# Side chains at the interface of a minibinder and glutaredoxin arsenate reductase

The target is a bacterial glutaredoxin arsenate reductase: MSDKVLNVLFLCTHNSARSILAEAILNHIGRGRFKAWSAGSSPRDNQQPNPLGLQVLQQAGIGITGLRSKNWDEFGHPDAPHMDLVITVCDNAAGEVCPYWPGQPATAHWAYPDPSAGEGTDVQKLEAFRQTLHALKRRLELLVSLPVDKLAKAMLQSTARDLSRS

The starting design is a 74-residue minibinder: SLTERERRREAYKAIFRPIFERQLELANEDNDGFVRFIMGVVNAPLSDEVFDAMVDVIREVVPANEARERARRQ

Predicted starting complex, target first:
């Protein structure tokens, strides 16, 4: 196993639902190999993680300690951790504009419906949150199953190739 | 049924195993191609059943490849 821990930043607009779920899931299943954070391009005033999202995480046995909604500006400071992967979790089909972080380009874009959007009872929304959690976990299981050392090596070699310009 | 689901899963794994094995072999020589393949798979709009099969394959072939690499260095 590689000694390197890969830093991953999940982005959405408000940092209340999808990116919170992704952060929590990856820190759970990728422990020792990945470290995840999340942020929003435009969190609402006093934005907090959605309680239904926290509920489905707990029901899945995934820790929620320390989850908070954040503005992505926190990751633009010189003291912020460098991100090895930046992943947006947004849904263009629902008219959502995927955030474009000026800190670095997104490595991947994952389209998920916002489970907190639209009309519905809390019970209906809770099921939407469960579906989003399961979809995110499946994709994240694929990511954490990759050879971390080869992934980290590929990122470093891609940067060196760009600089060398043949 | 459960047995039919298991049969489909093994069929998907049979499709993906040689693909991932080949990509792991190539990664030592072409890291950019490997990254593109992996990120394409991670980003693919595939069904839950297909993703589950791919995870199974990766969990089997990656450790086997790492063990082979360790043996070469001894």

The site lies mainly along the target's helices between R138 and R161, beside strand residues L85, A108 and W110. It combines hydrophobic side chains, such as L142, L146 and P147, with charged ones, such as R138, E141 and K150. The binder meets it chiefly through helices 2 and 3. Every target residue discussed is numbered above 80, and lower numbers belong to the binder.

All structures and outcomes here are computed predictions, and real binding may differ. Each candidate is made from the best design so far, and its mutations are carried forward only if it improves on that design.

## The charged contacts and the helix faces

The first candidate is D32->I/D48->Q. The binder's D32 and D48 form salt bridges with the target's R161 and R138, respectively. The pair weakens predicted affinity. No reliable bound arrangement emerges, so the loss of those bridges is only a plausible cause.

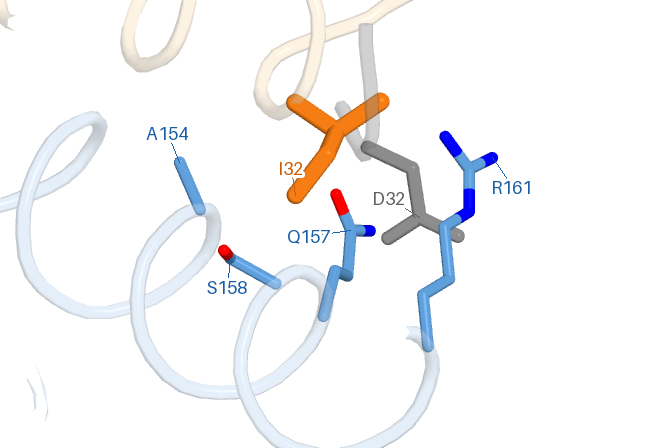
D32->I is shown near target Q157, S158 and R161, with the old side chain gray, the new one orange and target residues blue. Here and below, any dashes link polar atoms that lie close in one sampled model; the description keeps to bonds found in a majority of the models.

V55->T changes a helix 3 valine resting against target E141 and L142. Swapping it in is predicted to make a far stronger binder, and it is kept. Threonine only grazes the target, but binder M54 now reaches L142 and R59 hydrogen-bonds to S145. A polar side chain may better suit this spot beside E141 and S145.

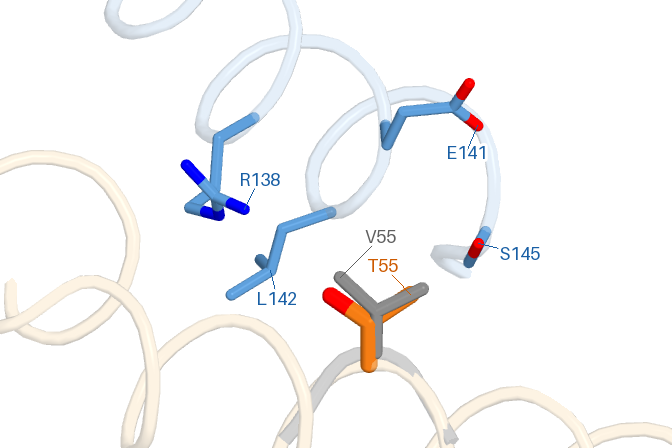
V55->T is shown with target E141, L142 and S145.

N31->P replaces an asparagine early in helix 2 that brushes target K150, K153, A154 and Q157. Here, modelled binding gets much better, and proline is carried forward. P31 sits against A154, while binder L24 gains P147, F34 gains L151, and D32 hydrogen-bonds to S158. Proline is well tolerated in a helix's first turn and may help seat this one.

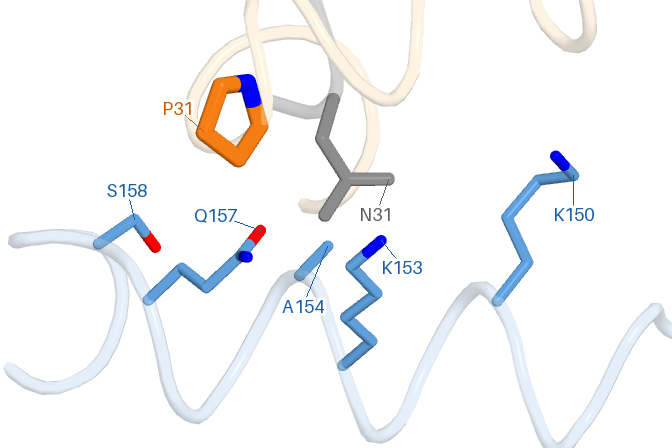
N31->P is shown with target K153, A154 and Q157.

## Helix 2 and the target's strands

V42->D alters a helix 2 valine that lies against target W110 and makes a backbone hydrogen bond to it. The mutation leaves the binder's predicted hold far looser. The binder shifts, D42 meets H109, and F34 and I38 both lose L151. The likely cost is placing a charge in hydrophobic surroundings.

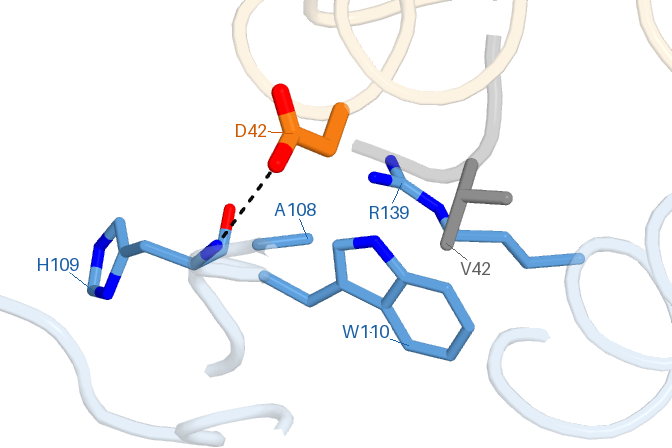
V42->D is shown with target H109, W110 and R139, the old binder overlaid on the new pose.

V42->L replaces the same valine beside W110. All told, this variant is expected to bind about as well as the best design so far, so valine stays. Leucine retains the backbone bond and reaches target L143 and L146, suggesting room for a larger aliphatic group.

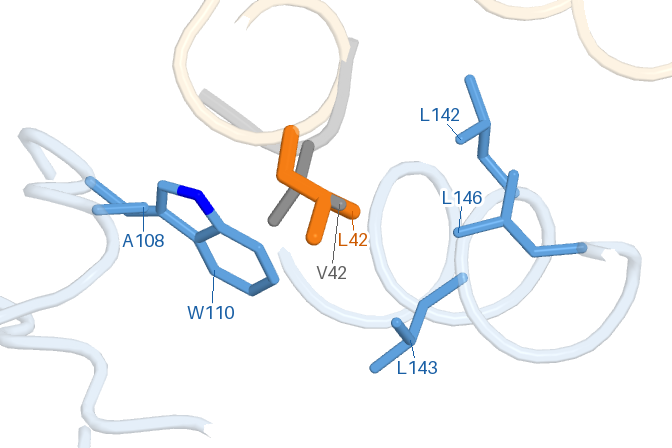
V42->L is shown with target W110, L143 and L146.

F34->W enlarges a helix 2 ring that contacts target K150 and L151. It sharply weakens predicted affinity. Tryptophan touches P147 and K150 but not L151, and binder D32 loses its bond to S158. The bigger ring probably disturbs the seating of the helix.

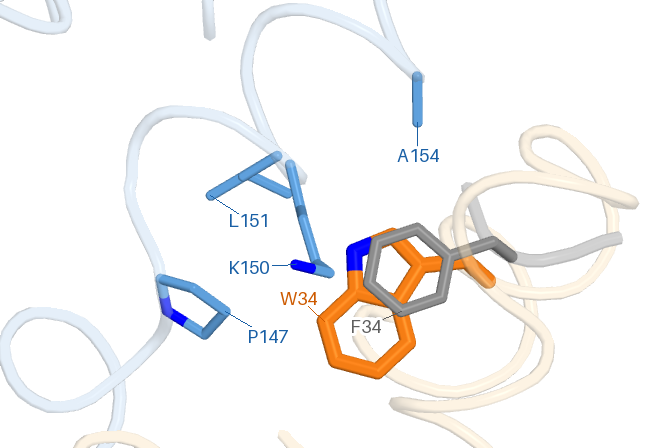
F34->W is shown with target P147, K150 and L151.

P31->T/M39->F changes two helix 2 residues, the proline on target A154 and the methionine on L85, T107 and L151. Swapping in both should leave a roughly equal binder, and neither is kept. T31 holds A154 and adds Q157, while F39 trades L151 for M155. Both appear to preserve the packing, although opposing effects could cancel.

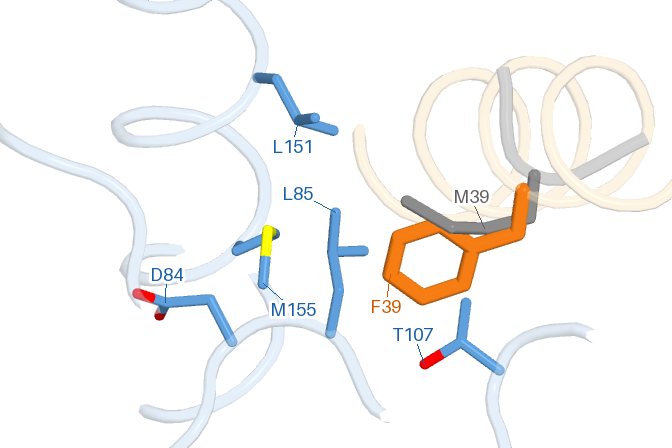
M39->F is shown with target L85, T107, L151 and M155.

## Helix 3 and the connecting loop

T55->H replaces the threonine, which by now contacts target L142. Modelled binding stays about where it was, and T55 remains. Histidine hydrogen-bonds to S145 and the backbone of E141, but binder V41 and M54 lose L142. The new polar bonds may offset the lost packing.

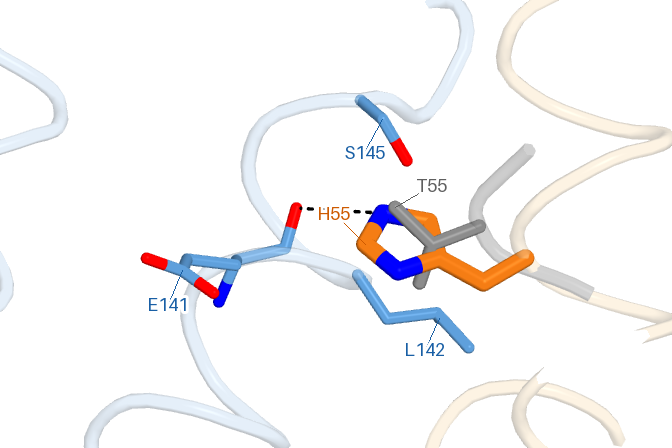
T55->H is shown with target E141, L142 and S145.

A44->G trims a loop residue whose backbone hydrogen-bonds to target R139. It leaves the predicted hold looser. The bond survives, so the contacts do not explain the result; glycine may make the loop too flexible.

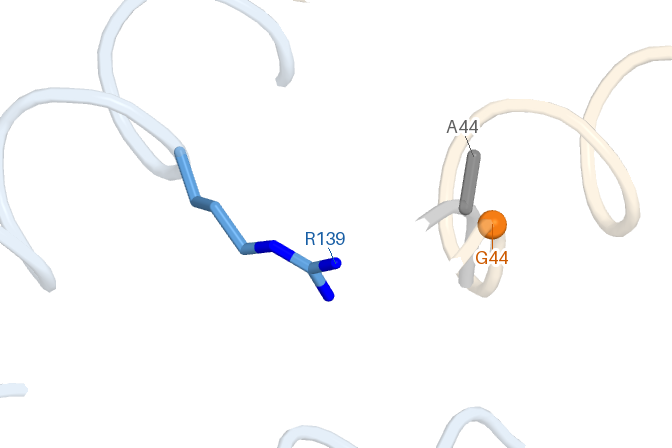
A44->G is shown with target R139.

## Around the target's S158 and R161

D32->Y/M54->L changes an aspartate hydrogen-bonded to target S158 and the T159 backbone, along with a helix 3 methionine on L142. Overall, the variant is predicted to bind much the same, and it is set aside. Y32 lies against R161 and bonds to S158 through its backbone, while L54 still covers L142. The replacements seem to do comparable jobs.

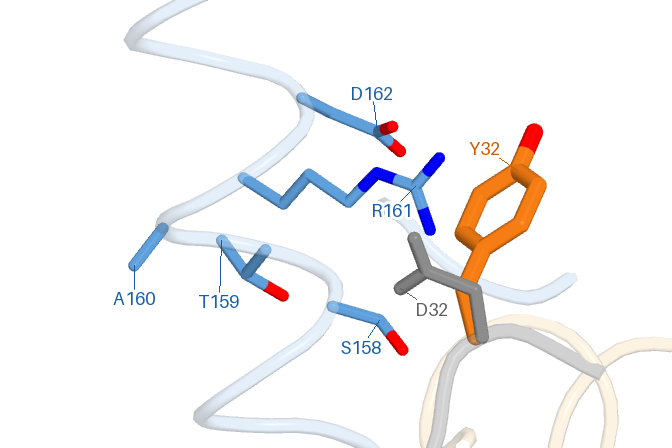
D32->Y is shown with target S158, T159 and R161.

D32->L/E69->Q changes that same aspartate and a helix 3 glutamate paired with target K150. Together they greatly weaken predicted affinity. L32 touches S158 and R161 without hydrogen bonds, and Q69 makes no lasting contact. Losing polar interactions at both places may be responsible, but their shares cannot be separated.

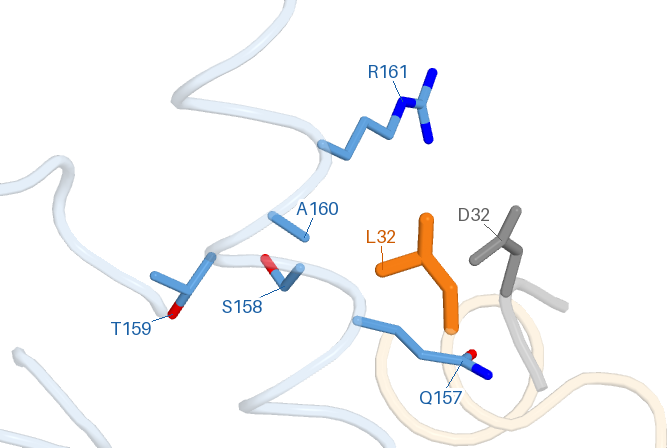
D32->L is shown with target S158, T159 and R161.

## Along the target's R139 to S145

T55->V returns the starting residue to a position touching target L142. The swap is expected to give a weaker binder. Valine also touches L142, so the contacts offer no explanation, but the result fits a preference for polarity here.

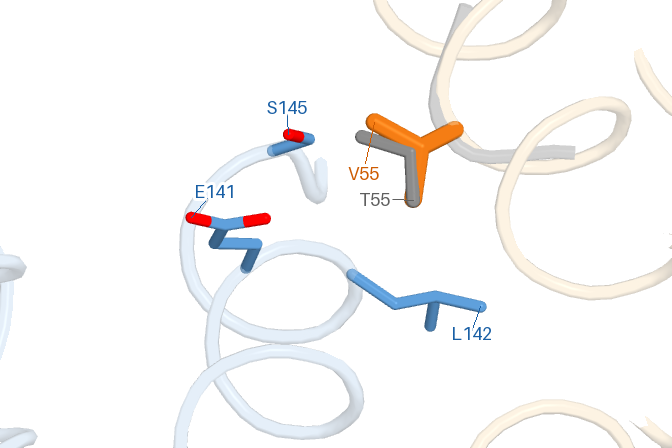
T55->V is shown with target E141, L142 and S145.

V42->A shortens the valine lying against target W110. In this case, computed binding gets far worse. Alanine contacts R139 instead, while binder I38 loses L151 and M39 loses L85. A methyl group is probably too small to hold this end of helix 2 in place.

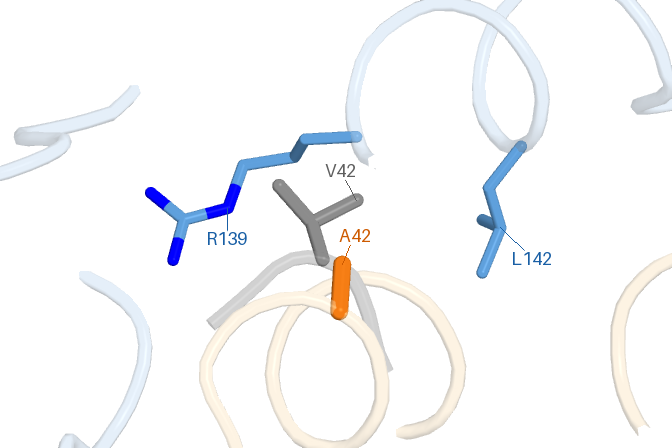
V42->A is shown with target R139 and L142, the old binder overlaid on the new pose.

R59->Y replaces a helix 3 arginine that forms a salt bridge with target E141 and a hydrogen bond with S145. It leaves the modelled hold much looser. Tyrosine leans on S145 but makes neither bond, which suggests that arginine's charge and reach matter.

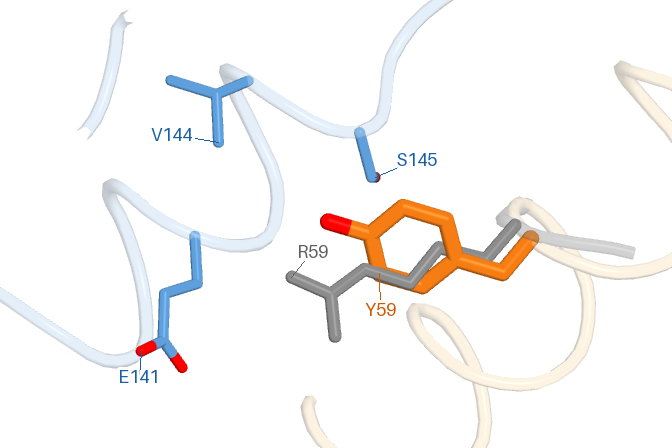
R59->Y is shown with target E141, V144 and S145.

## Around the target's K153 and A154

P31->D changes the proline seated on target A154. All told, the variant is predicted to bind far more weakly. Aspartate finds no stable partner, and the L24, D32 and F34 contacts that arrived with proline disappear. Proline and threonine both offer A154 a nonpolar surface, which aspartate and asparagine may lack.

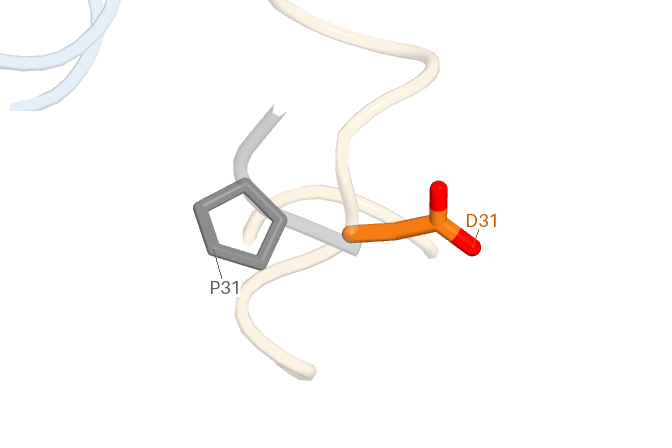
P31->D is shown with the old binder overlaid on the new pose.

N28->D alters a helix 1 residue in glancing contact with target K153. It leaves predicted affinity essentially as is, and N28 stays. A salt bridge to K153 forms, but binder N65 loses its hydrogen bond to K150, perhaps an even trade.

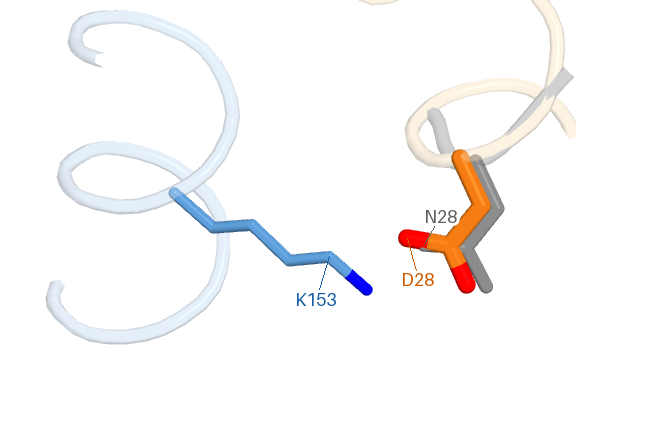
N28->D is shown with target K153.

## The length of helix 3

V62->L lengthens a side chain resting on target P147. Swapping it in is predicted to weaken the binder. Leucine keeps P147, but binder T55 and I58 lose L142 and A27 loses K150. The extra bulk may prop the helix away from the target.

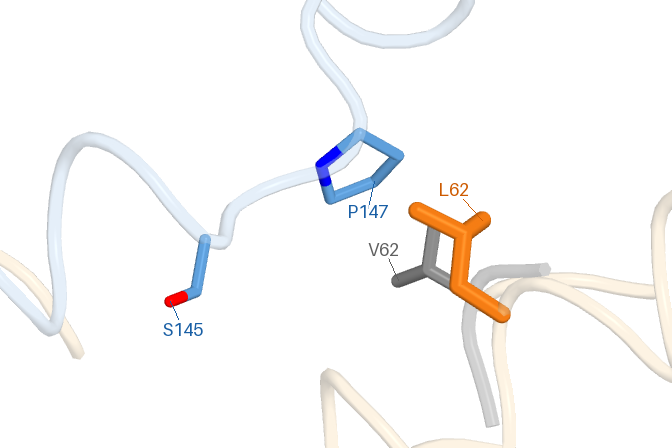
V62->L is shown with target S145 and P147.

F51->I/I58->L changes a phenylalanine on target R138, R139 and L142 and an isoleucine on L142, S145 and L146. With this pair, modelled binding gets better, and both are kept. I51 retains the same partners, while L58 touches only S145. The backbones of binder V41 and V42 now hydrogen-bond to R139, and L46 settles against it, although V41 and T55 lose L142. A closer fit around R139 may explain the gain, which cannot be assigned to either mutation alone.

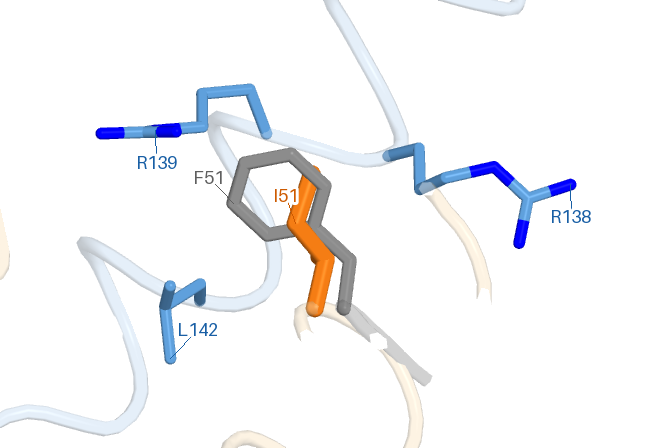
F51->I is shown with target R138, R139 and L142.

E69->Y replaces the glutamate that forms a salt bridge with target K150. It leaves the predicted hold about as it was, and E69 stays. Tyrosine only skims K150, so this bridge appears dispensable.

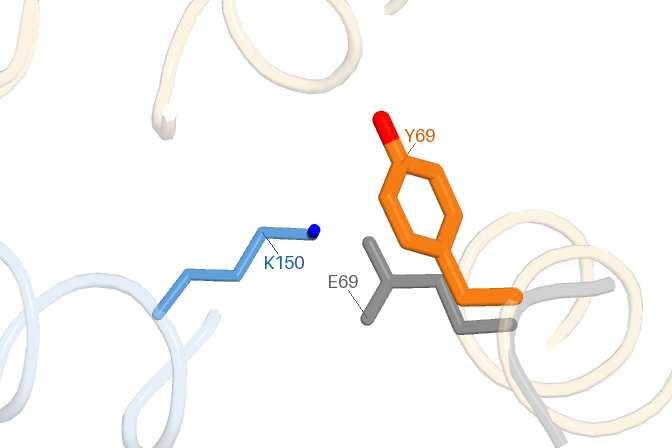
E69->Y is shown with target K150.

## The whole interface

The best design overall, predicted to bind far better than the start and with a confidently modelled interface, carries N31->P/F51->I/V55->T/I58->L: SLTERERRREAYKAIFRPIFERQLELANEDPDGFVRFIMGVVNAPLSDEVIDAMTDVLREVVPANEARERARRQ

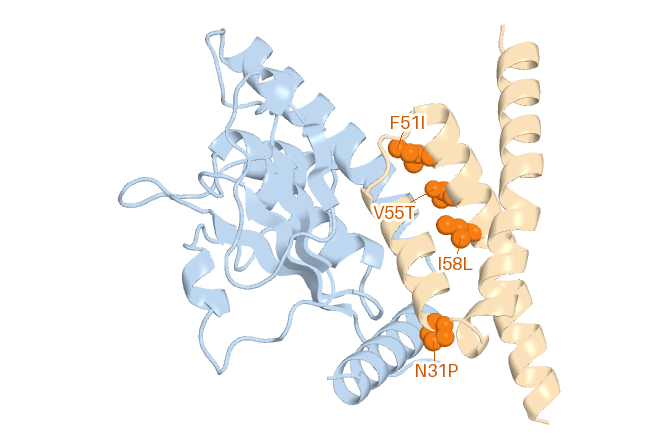
The final complex is shown with the target pale blue, the binder pale orange and the side chains that differ from the start as orange spheres.

The predictions favor a binder whose helix 2 lays well-sized nonpolar side chains across the target from W110 to A154. Position 31 suits proline, and possibly threonine, over asparagine or aspartate. Position 34 suits phenylalanine over tryptophan, with I38 and M39 completing the packing around target L151. Position 42 needs valine or leucine, as both alanine and aspartate are costly. In the loop, alanine is preferred to glycine at 44.

On helix 3, the predictions favor isoleucine at 51 together with leucine at 58, a polar threonine or histidine at 55, arginine at 59 facing target E141, and valine over the longer leucine at 62. Salt bridges are not equally valuable: adding one at binder position 28 or removing one at 69 changes little. The contacts of binder D48 and D52 with target R138, and a residue at 32 that hydrogen-bonds to S158, are prudent to retain, though none is tested alone.